# Refining an Antibody Fv Against a Methyltransferase

The starting design was an antibody Fv modelled against an S-adenosyl-L-methionine methyltransferase.

Target sequence: MITRLDLFIDRMVSQRACLDYAIAETAGMSGPVFELGLGNGRTYHHMKHNINGRDIYVFERAVASHPDSTPPEELTILGDVRETLPAAVERFGATASLIHADLGGHNRAKNDAFARLVSPLIEPLLAVGGMMVSSDRMYFDSLREMPLPPDAVEGRCFIYRRDA

Starting design: VH: QVQLVESGGGVVQPGRSLRLSCAASGFTVSDYNIHWVRQAPGKGLEWVALIKANGDNKYYADSVKGRFTISRDNSKNTVYLQVNTLRAEDTALYYCARTGYSPGGQRIYALPYWGQGTLVTVSS VL: QSVLTQPPSVSAAPGQMVTISCSGSSSIIEELDISWYQHLPGTAPKLLIYDNSKRPSGIPDRFSGSKSGTSVTLGITGLQTGDEADYYCGTALLRKKPGVFGGGTKLTVL

Co-folded model of the target and the binder:
């Protein structure tokens, strides 16, 4: 019997495996990392302790994370991502080495609709060779969806790469 | 142009072994998850084995775990299913199948591509 | 591991509509995407629907999929005698398992 706890574990294991894979694949890059959605800060905390030499900018409406998972104010971009992502394109251009998104709630249809809305806003930020990791399926024009690392469960997390 | 061709089926006695092959053309076999699905006479479809892209992770249905082994030979662009210690209930038509991509480049985890199947008959 | 349940058979007249259900627990159906396959005797199974409601290229729009609560439904309109087949729902989105099919539904066109 597949339980709700099993599905939660699958999502967490997959998220960490995909982040670890993307961190390793982009380790030679110097561009910033973008964390879209902070929540309680678990994935931000993981990236902070596993990424060297790259700033991690956090996009969130309001910070309510645990103190050890709260980004510095200068690396926090507050507001609606529908507004802050276009502003980030003007500020950073296509320089991001890694973008992680965990923007959805519990409603899969709303999450999918939102993913369709923000995908064209995210895509211009990613550098050539850069990777994007998402808890939801994304809808990019030019990024290719990658096979997952061994520990990740299909459909629980998604990886994209910009090749050119 | 994507093609999967199964072979290696036949009539064998219980307890014997066979190696089933799934020869792939039109794609690189290691880039996709490759599945084996079988159908016993008068029964439904049963998912049997899976070898995942890029990680070589292998998974089995409980009914065949410990007896069947899936493997991949990238130099021959072929996936194998070694079926050992065969039982009468393993009599089935065995298909290999592949996942796909949508026109927009998203992965399809269902099975849009299938071979024709190879028949294994276990009889005494 | 029988997480997906289908009726054993359904029937309808040519030109009519039929639906085939695939059910499981609400947590499974809400979290896992379901696919549908048509299996005609003597041929390989054919993917009709993936991700609950999407049609691959070449599948006519008289085949449809929808998801509601604890079940996913395959709809077939304008029934033809050639639609007489076994229909399977399934999912490959399982941890450390190859996937699971429902028990199958035999469609008879009377």
């Amino acid at each position: 019997m597949i339980t709700r706890l099993d599905l939660f574990i699958d999502r967490m294991v997959s998220q960490r495996a995909c982040l670890d894979y993307a961190i390793a694949e982009t380790a030679g890059m110097s561009g910033p990392v973008f964390e879209l959605g902070l929540g309680n800060g678990r994935t931000y905390h993981h990236m902070k302790h596993n990424i060297n030499g790259r700033d991690i900018y956090v996009f969130e409406r309001a910070v309510a994370s645990h103190p050890d998972s709260t980004p510095p104010e200068e690396l926090t971009i507050l507001g609606d991502v529908r507004e802050t992502l276009p502003a980030a394109v003007e500020r950073f251009g296509a320089t991001a080495s890694l973008i992680h998104a965990d923007l959805g709630g519990h409603n899969r249809a709303k999450n999918d609709a939102f993913a369709r809305l923000v995908s064209p806003l995210i895509e211009p930020l990613l550098a050539v060779g850069g990777m994007m990791v998402s808890s939801d399926r994304m809808y990019f024009d030019s990024l290719r969806e990658m096979p997952l690392p061994p520990d990740a469960v299909e459909g629980r997390c998604f990886i994209y790469r910009r090749d050119a | 142009q994507v093609q999967l061709v199964e072979s290696g089926g036949g009539v064998v006695q219980p307890g014997r072994s066979l190696r089933l092959s799934c020869a792939a053309s039109g794609f690189t076999v290691s880039d996709y998850n490759i599945h084996w699905v079988r159908q016993a006479p008068g029964k439904g479809l049963e998912w049997v084995a899976l070898i995942k892209a890029n990680g070589d992770n292998k998974y089995y249905a409980d009914s065949v775990k410990g007896r069947f082994t899936i493997s991949r030979d990238n130099s021959k662009n072929t996936v194998y299913l070694q079926v050992n210690t065969l039982r009468a209930e393993d009599t089935a038509l065995y298909y290999c199948a592949r996942t796909g991509y949508s026109p927009g480049g998203q992965r399809i985890y269902a099975l849009p591509y299938w071979g024709q199947g190879t028949l294994v008959t276990v009889s005494s | 591991q029988s997480v997906l349940t289908q009726p054993p058979s359904v029937s309808a007249a040519p030109g009519q509509m039929v639906t085939i259900s695939c059910s499981g627990s609400s947590s499974i159906i809400e979290e896992l995407d379901i696919s549908w396959y048509q299996h005609l005797p003597g041929t390989a199974p054919k993917l009709l629907i993936y991700d609950n409601s999407k049609r691959p290229s070449g599948i006519p729009d008289r085949f449809s999929g929808s998801k509601s609560g604890t079940s996913v439904t395959l709809g077939i309109t304008g029934l033809q005698t050639g639609d007489e087949a076994d229909y399977y729902c399934g999912t490959a989105l399982l941890r450390k398992k190859p996937g699971v099919f429902g028990g199958g539904t035999k469609l008879t066109v009377l």

Numbering is sequential along each chain, and binder residues are labelled VH or VL. VH lay along the target loop running from R137 to R156, with VH N33, K52, R107 and Y109 converging on target E154. VL reached the target's N-terminal helix and formed salt bridges with target R4, D10 and R108.

All structures and binding effects here are model predictions, and experiments might show otherwise.

## Design 1: VH G55L and R107K

VH G55 grazed target P150. VH R107 hydrogen-bonded through its backbone to target R137 and E145 and formed a salt bridge with E154. When assessed, this design was predicted to fall far short of the start. It had no reliable placement on the target, so neither swap could be singled out.

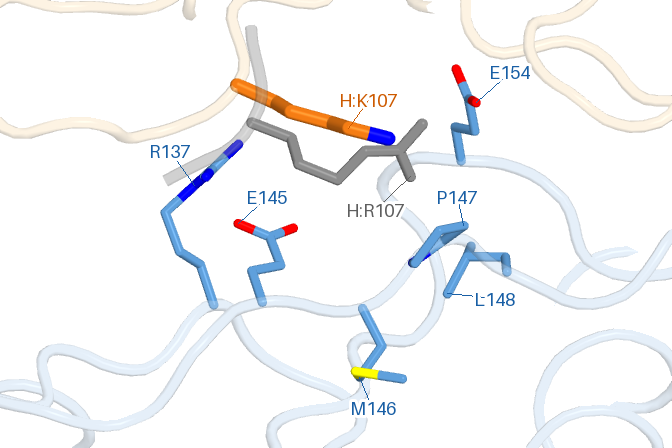
VH R107K near target R137, E145 and E154, with the old side chain gray, the new one orange and target residues blue. In every panel, a dashed line is a polar contact in that particular model; a bond that most other predictions lack is treated as absent in the text.

## Design 2: VH Y101I

VH Y101 hydrogen-bonded to the backbone of target E145. The swap amounted to a predicted upgrade and was carried forward. Isoleucine made no lasting target contact, but VH K52 took over the E154 salt bridge from VH R107, which now touched target M146. Removing the ring may have let its neighbours settle differently.

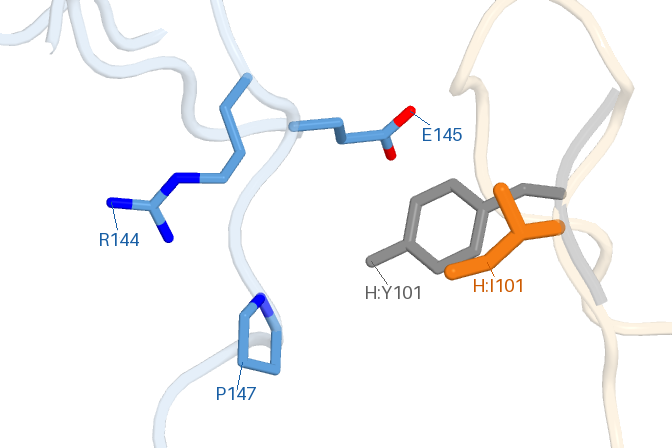
VH Y101I near target R144, E145 and P147.

## Design 3: VH G105Y and VL I28V

VH G105 brushed target E145, while VL I28 rested against target I2 and L7. Together the swaps disfavored modelled binding and were dropped. Tyrosine gained a backbone hydrogen bond to E145, but valine only skimmed I2, and VL V3 and L94 lost contact with it. Reduced hydrophobic cover may have outweighed the new bond.

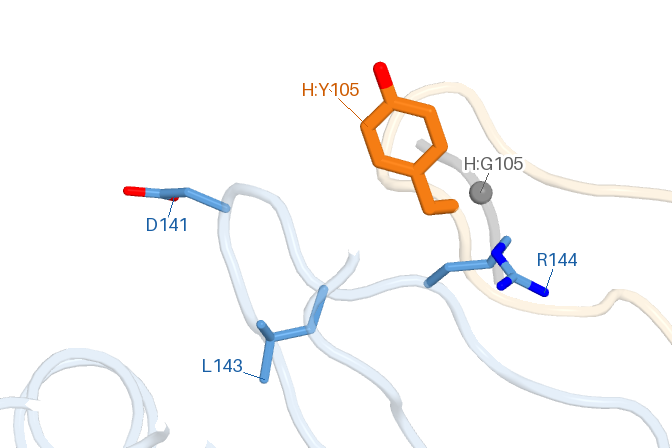
VH G105Y near target D141, L143 and R144.

## Design 4: VH Y59F and Y109S

VH Y59 lightly touched target P150. VH Y109 hydrogen-bonded to target E145 and lay against E154 and G155. In prediction, this design underperformed the best design so far and was discarded. Phenylalanine kept the faint contact, whereas serine scarcely reached E154, making the lost ring the likelier cause.

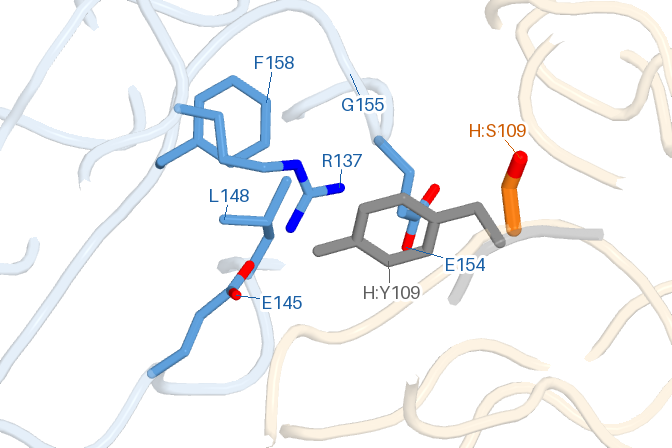
VH Y109S near target E145, E154 and G155.

## Design 5: VH K52R and G55S

VH K52 hydrogen-bonded to the backbone of target A152 and paired with E154, while VH G55 skimmed target P150. The pair proved a computed upgrade, and both swaps were kept. Arginine preserved those bonds and also reached the backbone of target L148 and P149, while serine stayed marginal. Arginine's multiple hydrogen-bond donors probably suit this loop's exposed carbonyls, although the swap was not tested alone.

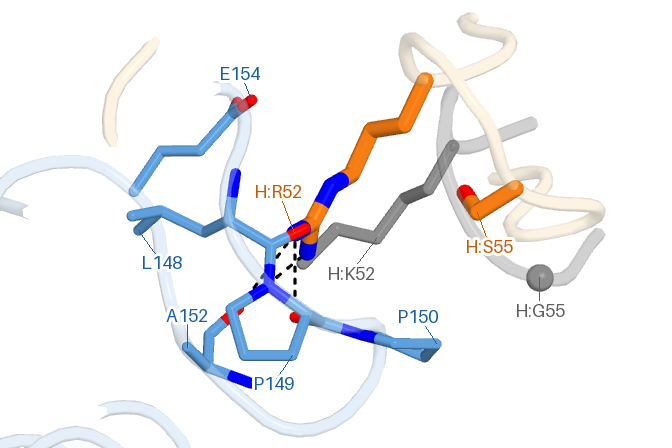
VH K52R and G55S near target L148, P149, P150, A152 and E154.

## Design 6: VH Q106P and R107L

VH Q106 lay against target R137 and Y139 and hydrogen-bonded to the M138 backbone. VH R107 made its backbone bonds and touched target E145 and P147. These CDR-H3 swaps strongly disfavored predicted binding and were rejected. No dependable complex emerged. Proline lacks a backbone NH and may have distorted the loop, but leucine could also have contributed.

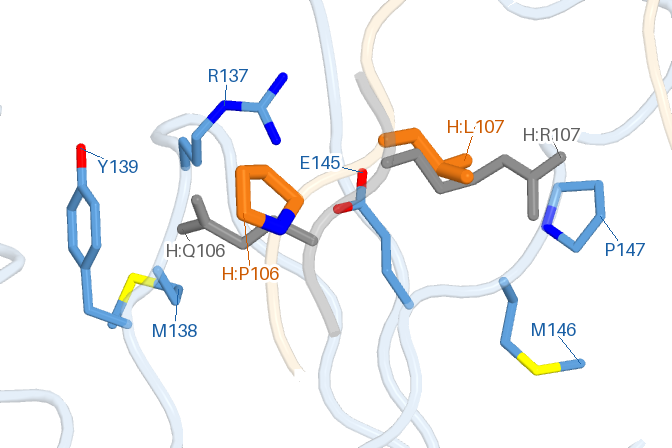
VH Q106P and R107L near target R137, M138, Y139 and E145.

## Design 7: VH Q106Y

This swap replaced only the glutamine contacting target R137, M138 and Y139. The design was predicted to bind less well than the best design so far, so glutamine stayed. Tyrosine touched R137 but lost Y139 and the M138 hydrogen bond, suggesting that a slender amide fits here better than a ring.

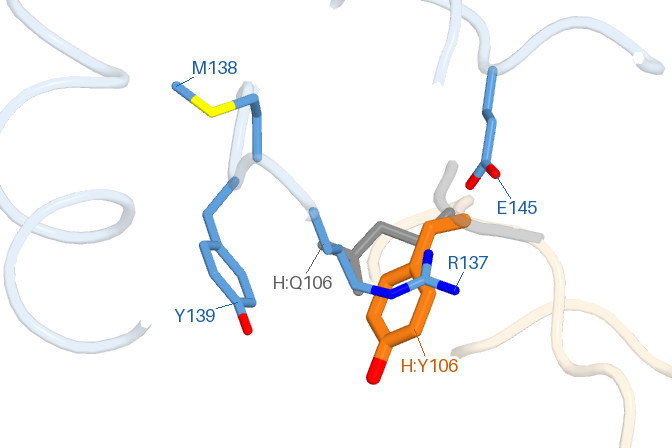
VH Q106Y near target R137, M138 and Y139.

## Design 8: VL L93P

VL L93 touched target E154 and hydrogen-bonded through its backbone to R156. The swap counted as neutral for predicted binding and was not adopted. Proline kept the E154 contact but lost the bond. New contacts from VL V3 to target I2 and VL L32 to target L7 may have compensated.

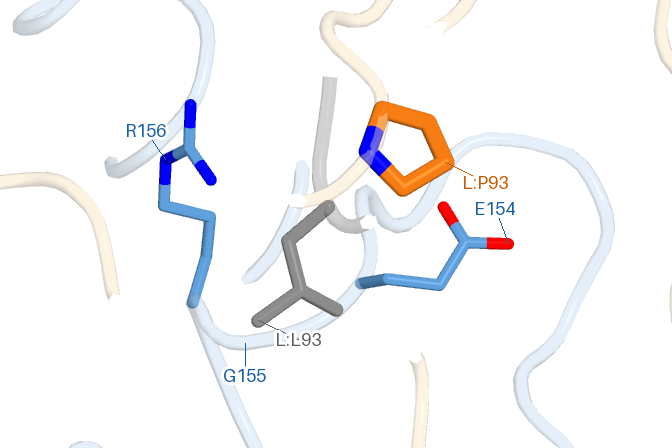
VL L93P near target E154, G155 and R156.

## Design 9: VH R52I and Y109R

Both old residues touched target E154, and VH R52 also supplied a salt bridge and hydrogen bonds to the loop backbone. The swaps heavily disfavored computed binding and were abandoned. The Fv could not be placed with certainty. Isoleucine cannot make arginine's polar bonds, and the tyrosine ring was gone too, so either loss could have been responsible.

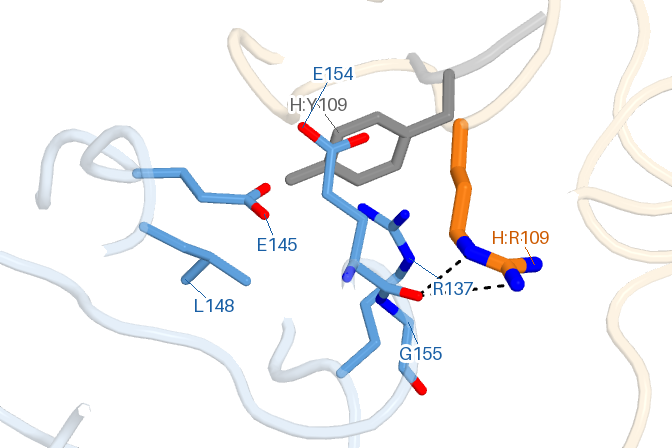
VH Y109R near target E145, E154 and G155.

## Design 10: VH R107F and VL K97E

VH R107 touched target E145 and P147, while VL K97 had no persistent target contact. This design outperformed the best design so far in prediction and replaced it. Phenylalanine retained the backbone bonds to target R137 and E145 and extended the packing to M146, while glutamate made no lasting contact. Lysine and leucine at VH 107 had accompanied large losses, so a flat ring may suit this surface, but every comparison included a second swap.

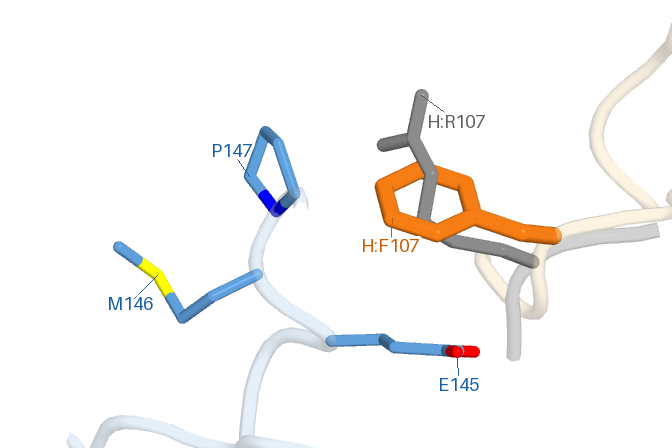
VH R107F near target E145, M146 and P147.

## Design 11: VL A92I

VL A92 had no stable contact with the target. The swap was neutral for modelled binding and was left out. Isoleucine made no stable contact either, so its extra bulk apparently offered the interface nothing.

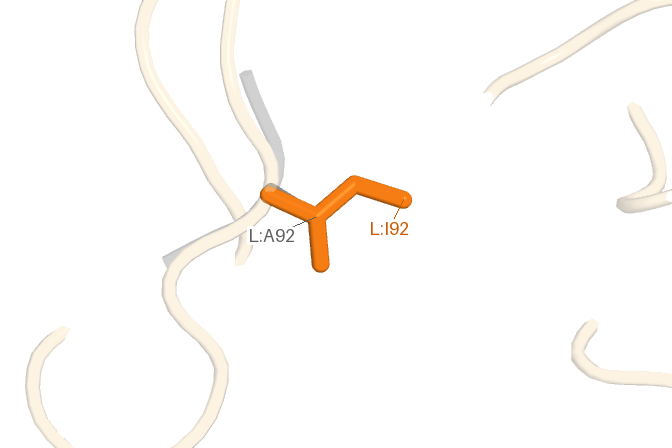
VL A92I, with no target residue close enough to be drawn.

## Design 12: VH Y109K and VL R95N

VH Y109 rested on target E154. VL R95 touched target V153 and formed a salt bridge with D10. These swaps sharply disfavored predicted binding and were set aside. The model found no trustworthy binding position. Losing the ring, the charge pair or both could explain this.

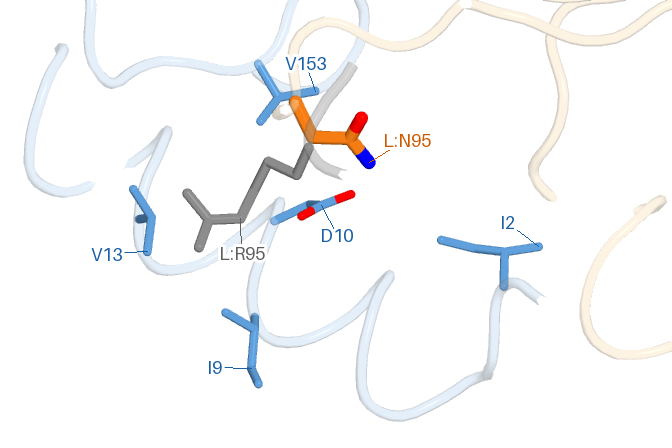
VL R95N, laid onto the earlier design's pose, near target D10, V13 and V153.

## Design 13: VL L94G and K96R

VL L94 lay against target V153 and E154, and VL K96 formed a salt bridge with target D6. On assessment, this design was predicted to surpass the best design so far, and both swaps were retained. Arginine kept the salt bridge, while glycine gave up leucine's contacts. The contacts do not explain the gain.

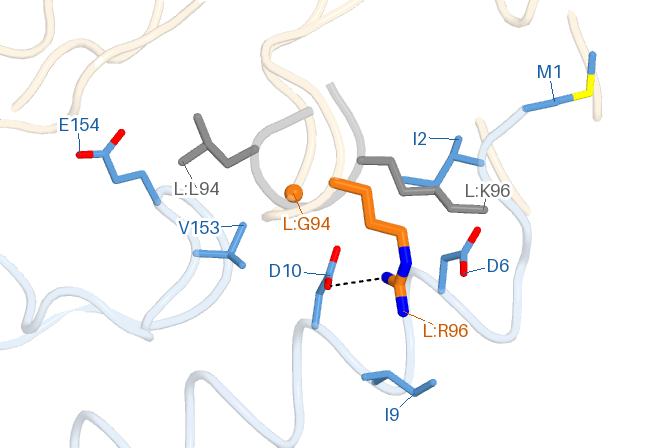
VL L94G and K96R near target D6, V153 and E154.

## Design 14: VL S27Y and G94W

VL S27 touched target R4, while VL G94 had no lasting contact. The pair was a predicted downgrade and was not kept. Tyrosine hydrogen-bonded to the target I2 backbone and covered T3, R4 and L7, but VL I28 lost those same packing partners. Tryptophan reached target V153 and E154. The added bulk may have displaced better-fitting contacts.

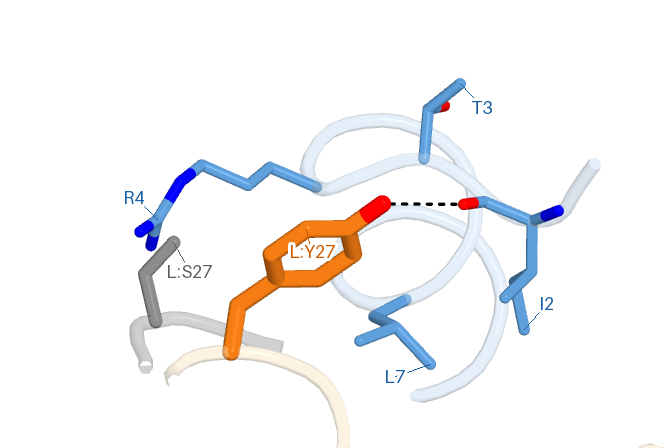
VL S27Y near target I2, T3, R4 and L7.

## Design 15: VH Y109Q

VH Y109 lay against target E154 and G155. This CDR-H3 swap strongly disfavored predicted binding and was rejected. Glutamine still touched E154 but lost G155. Serine, arginine and lysine here had also accompanied losses, and this isolated swap suggested that tyrosine's broad ring matters.

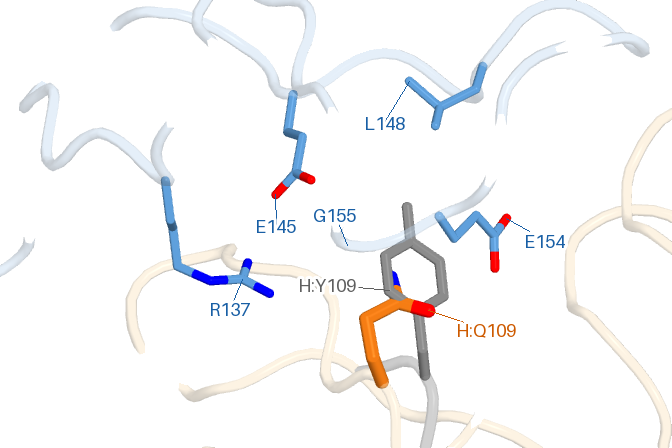
VH Y109Q near target E145, E154 and G155.

## What the target wants

The overall best was design 13, carrying VH K52R, G55S, Y101I and R107F with VL L94G, K96R and K97E. It was predicted to bind far better than the start, with a confidently modelled interface.

Final design: VH: QVQLVESGGGVVQPGRSLRLSCAASGFTVSDYNIHWVRQAPGKGLEWVALIRANSDNKYYADSVKGRFTISRDNSKNTVYLQVNTLRAEDTALYYCARTGISPGGQFIYALPYWGQGTLVTVSS VL: QSVLTQPPSVSAAPGQMVTISCSGSSSIIEELDISWYQHLPGTAPKLLIYDNSKRPSGIPDRFSGSKSGTSVTLGITGLQTGDEADYYCGTALGRREPGVFGGGTKLTVL

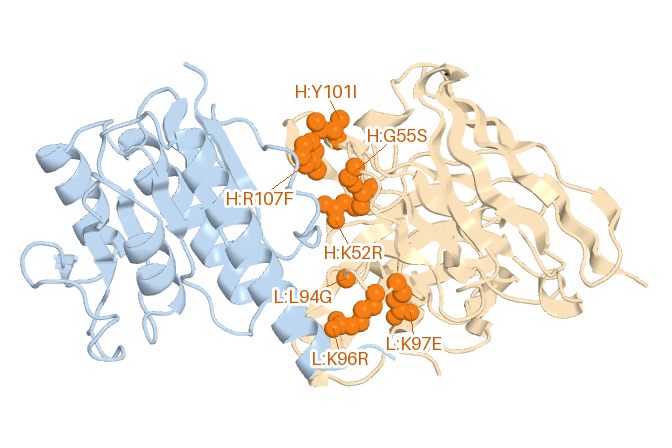
The final complex, with the target pale blue, the binder pale orange and side chains that differ from the start as orange spheres.

The predictions favor surrounding target E154 with a hydrogen-bonding asparagine at VH 33, arginine at VH 52 and, most clearly, tyrosine at VH 109. They favor glutamine at VH 106 for the target M138 backbone and, more tentatively, phenylalanine at VH 107 against target E145 through P147. VH 101 did better as isoleucine, even without a lasting contact.

On VL, the favored design placed isoleucine at 28 against the target's N-terminal helix, arginine at 95 against V153 and arginine at 96 opposite D6. Acidic VL E31, D33 and D51 met target R11, R108 and R137, respectively, though these pairings went untested.

The predictions argue against replacing VH Y109 with small, polar or charged residues, or VH Q106 with tyrosine. Paired swaps also caution against proline at VH 106, removing arginine from VH 52 or VL 95, shortening VL I28, and adding large rings at VL 27 and 94.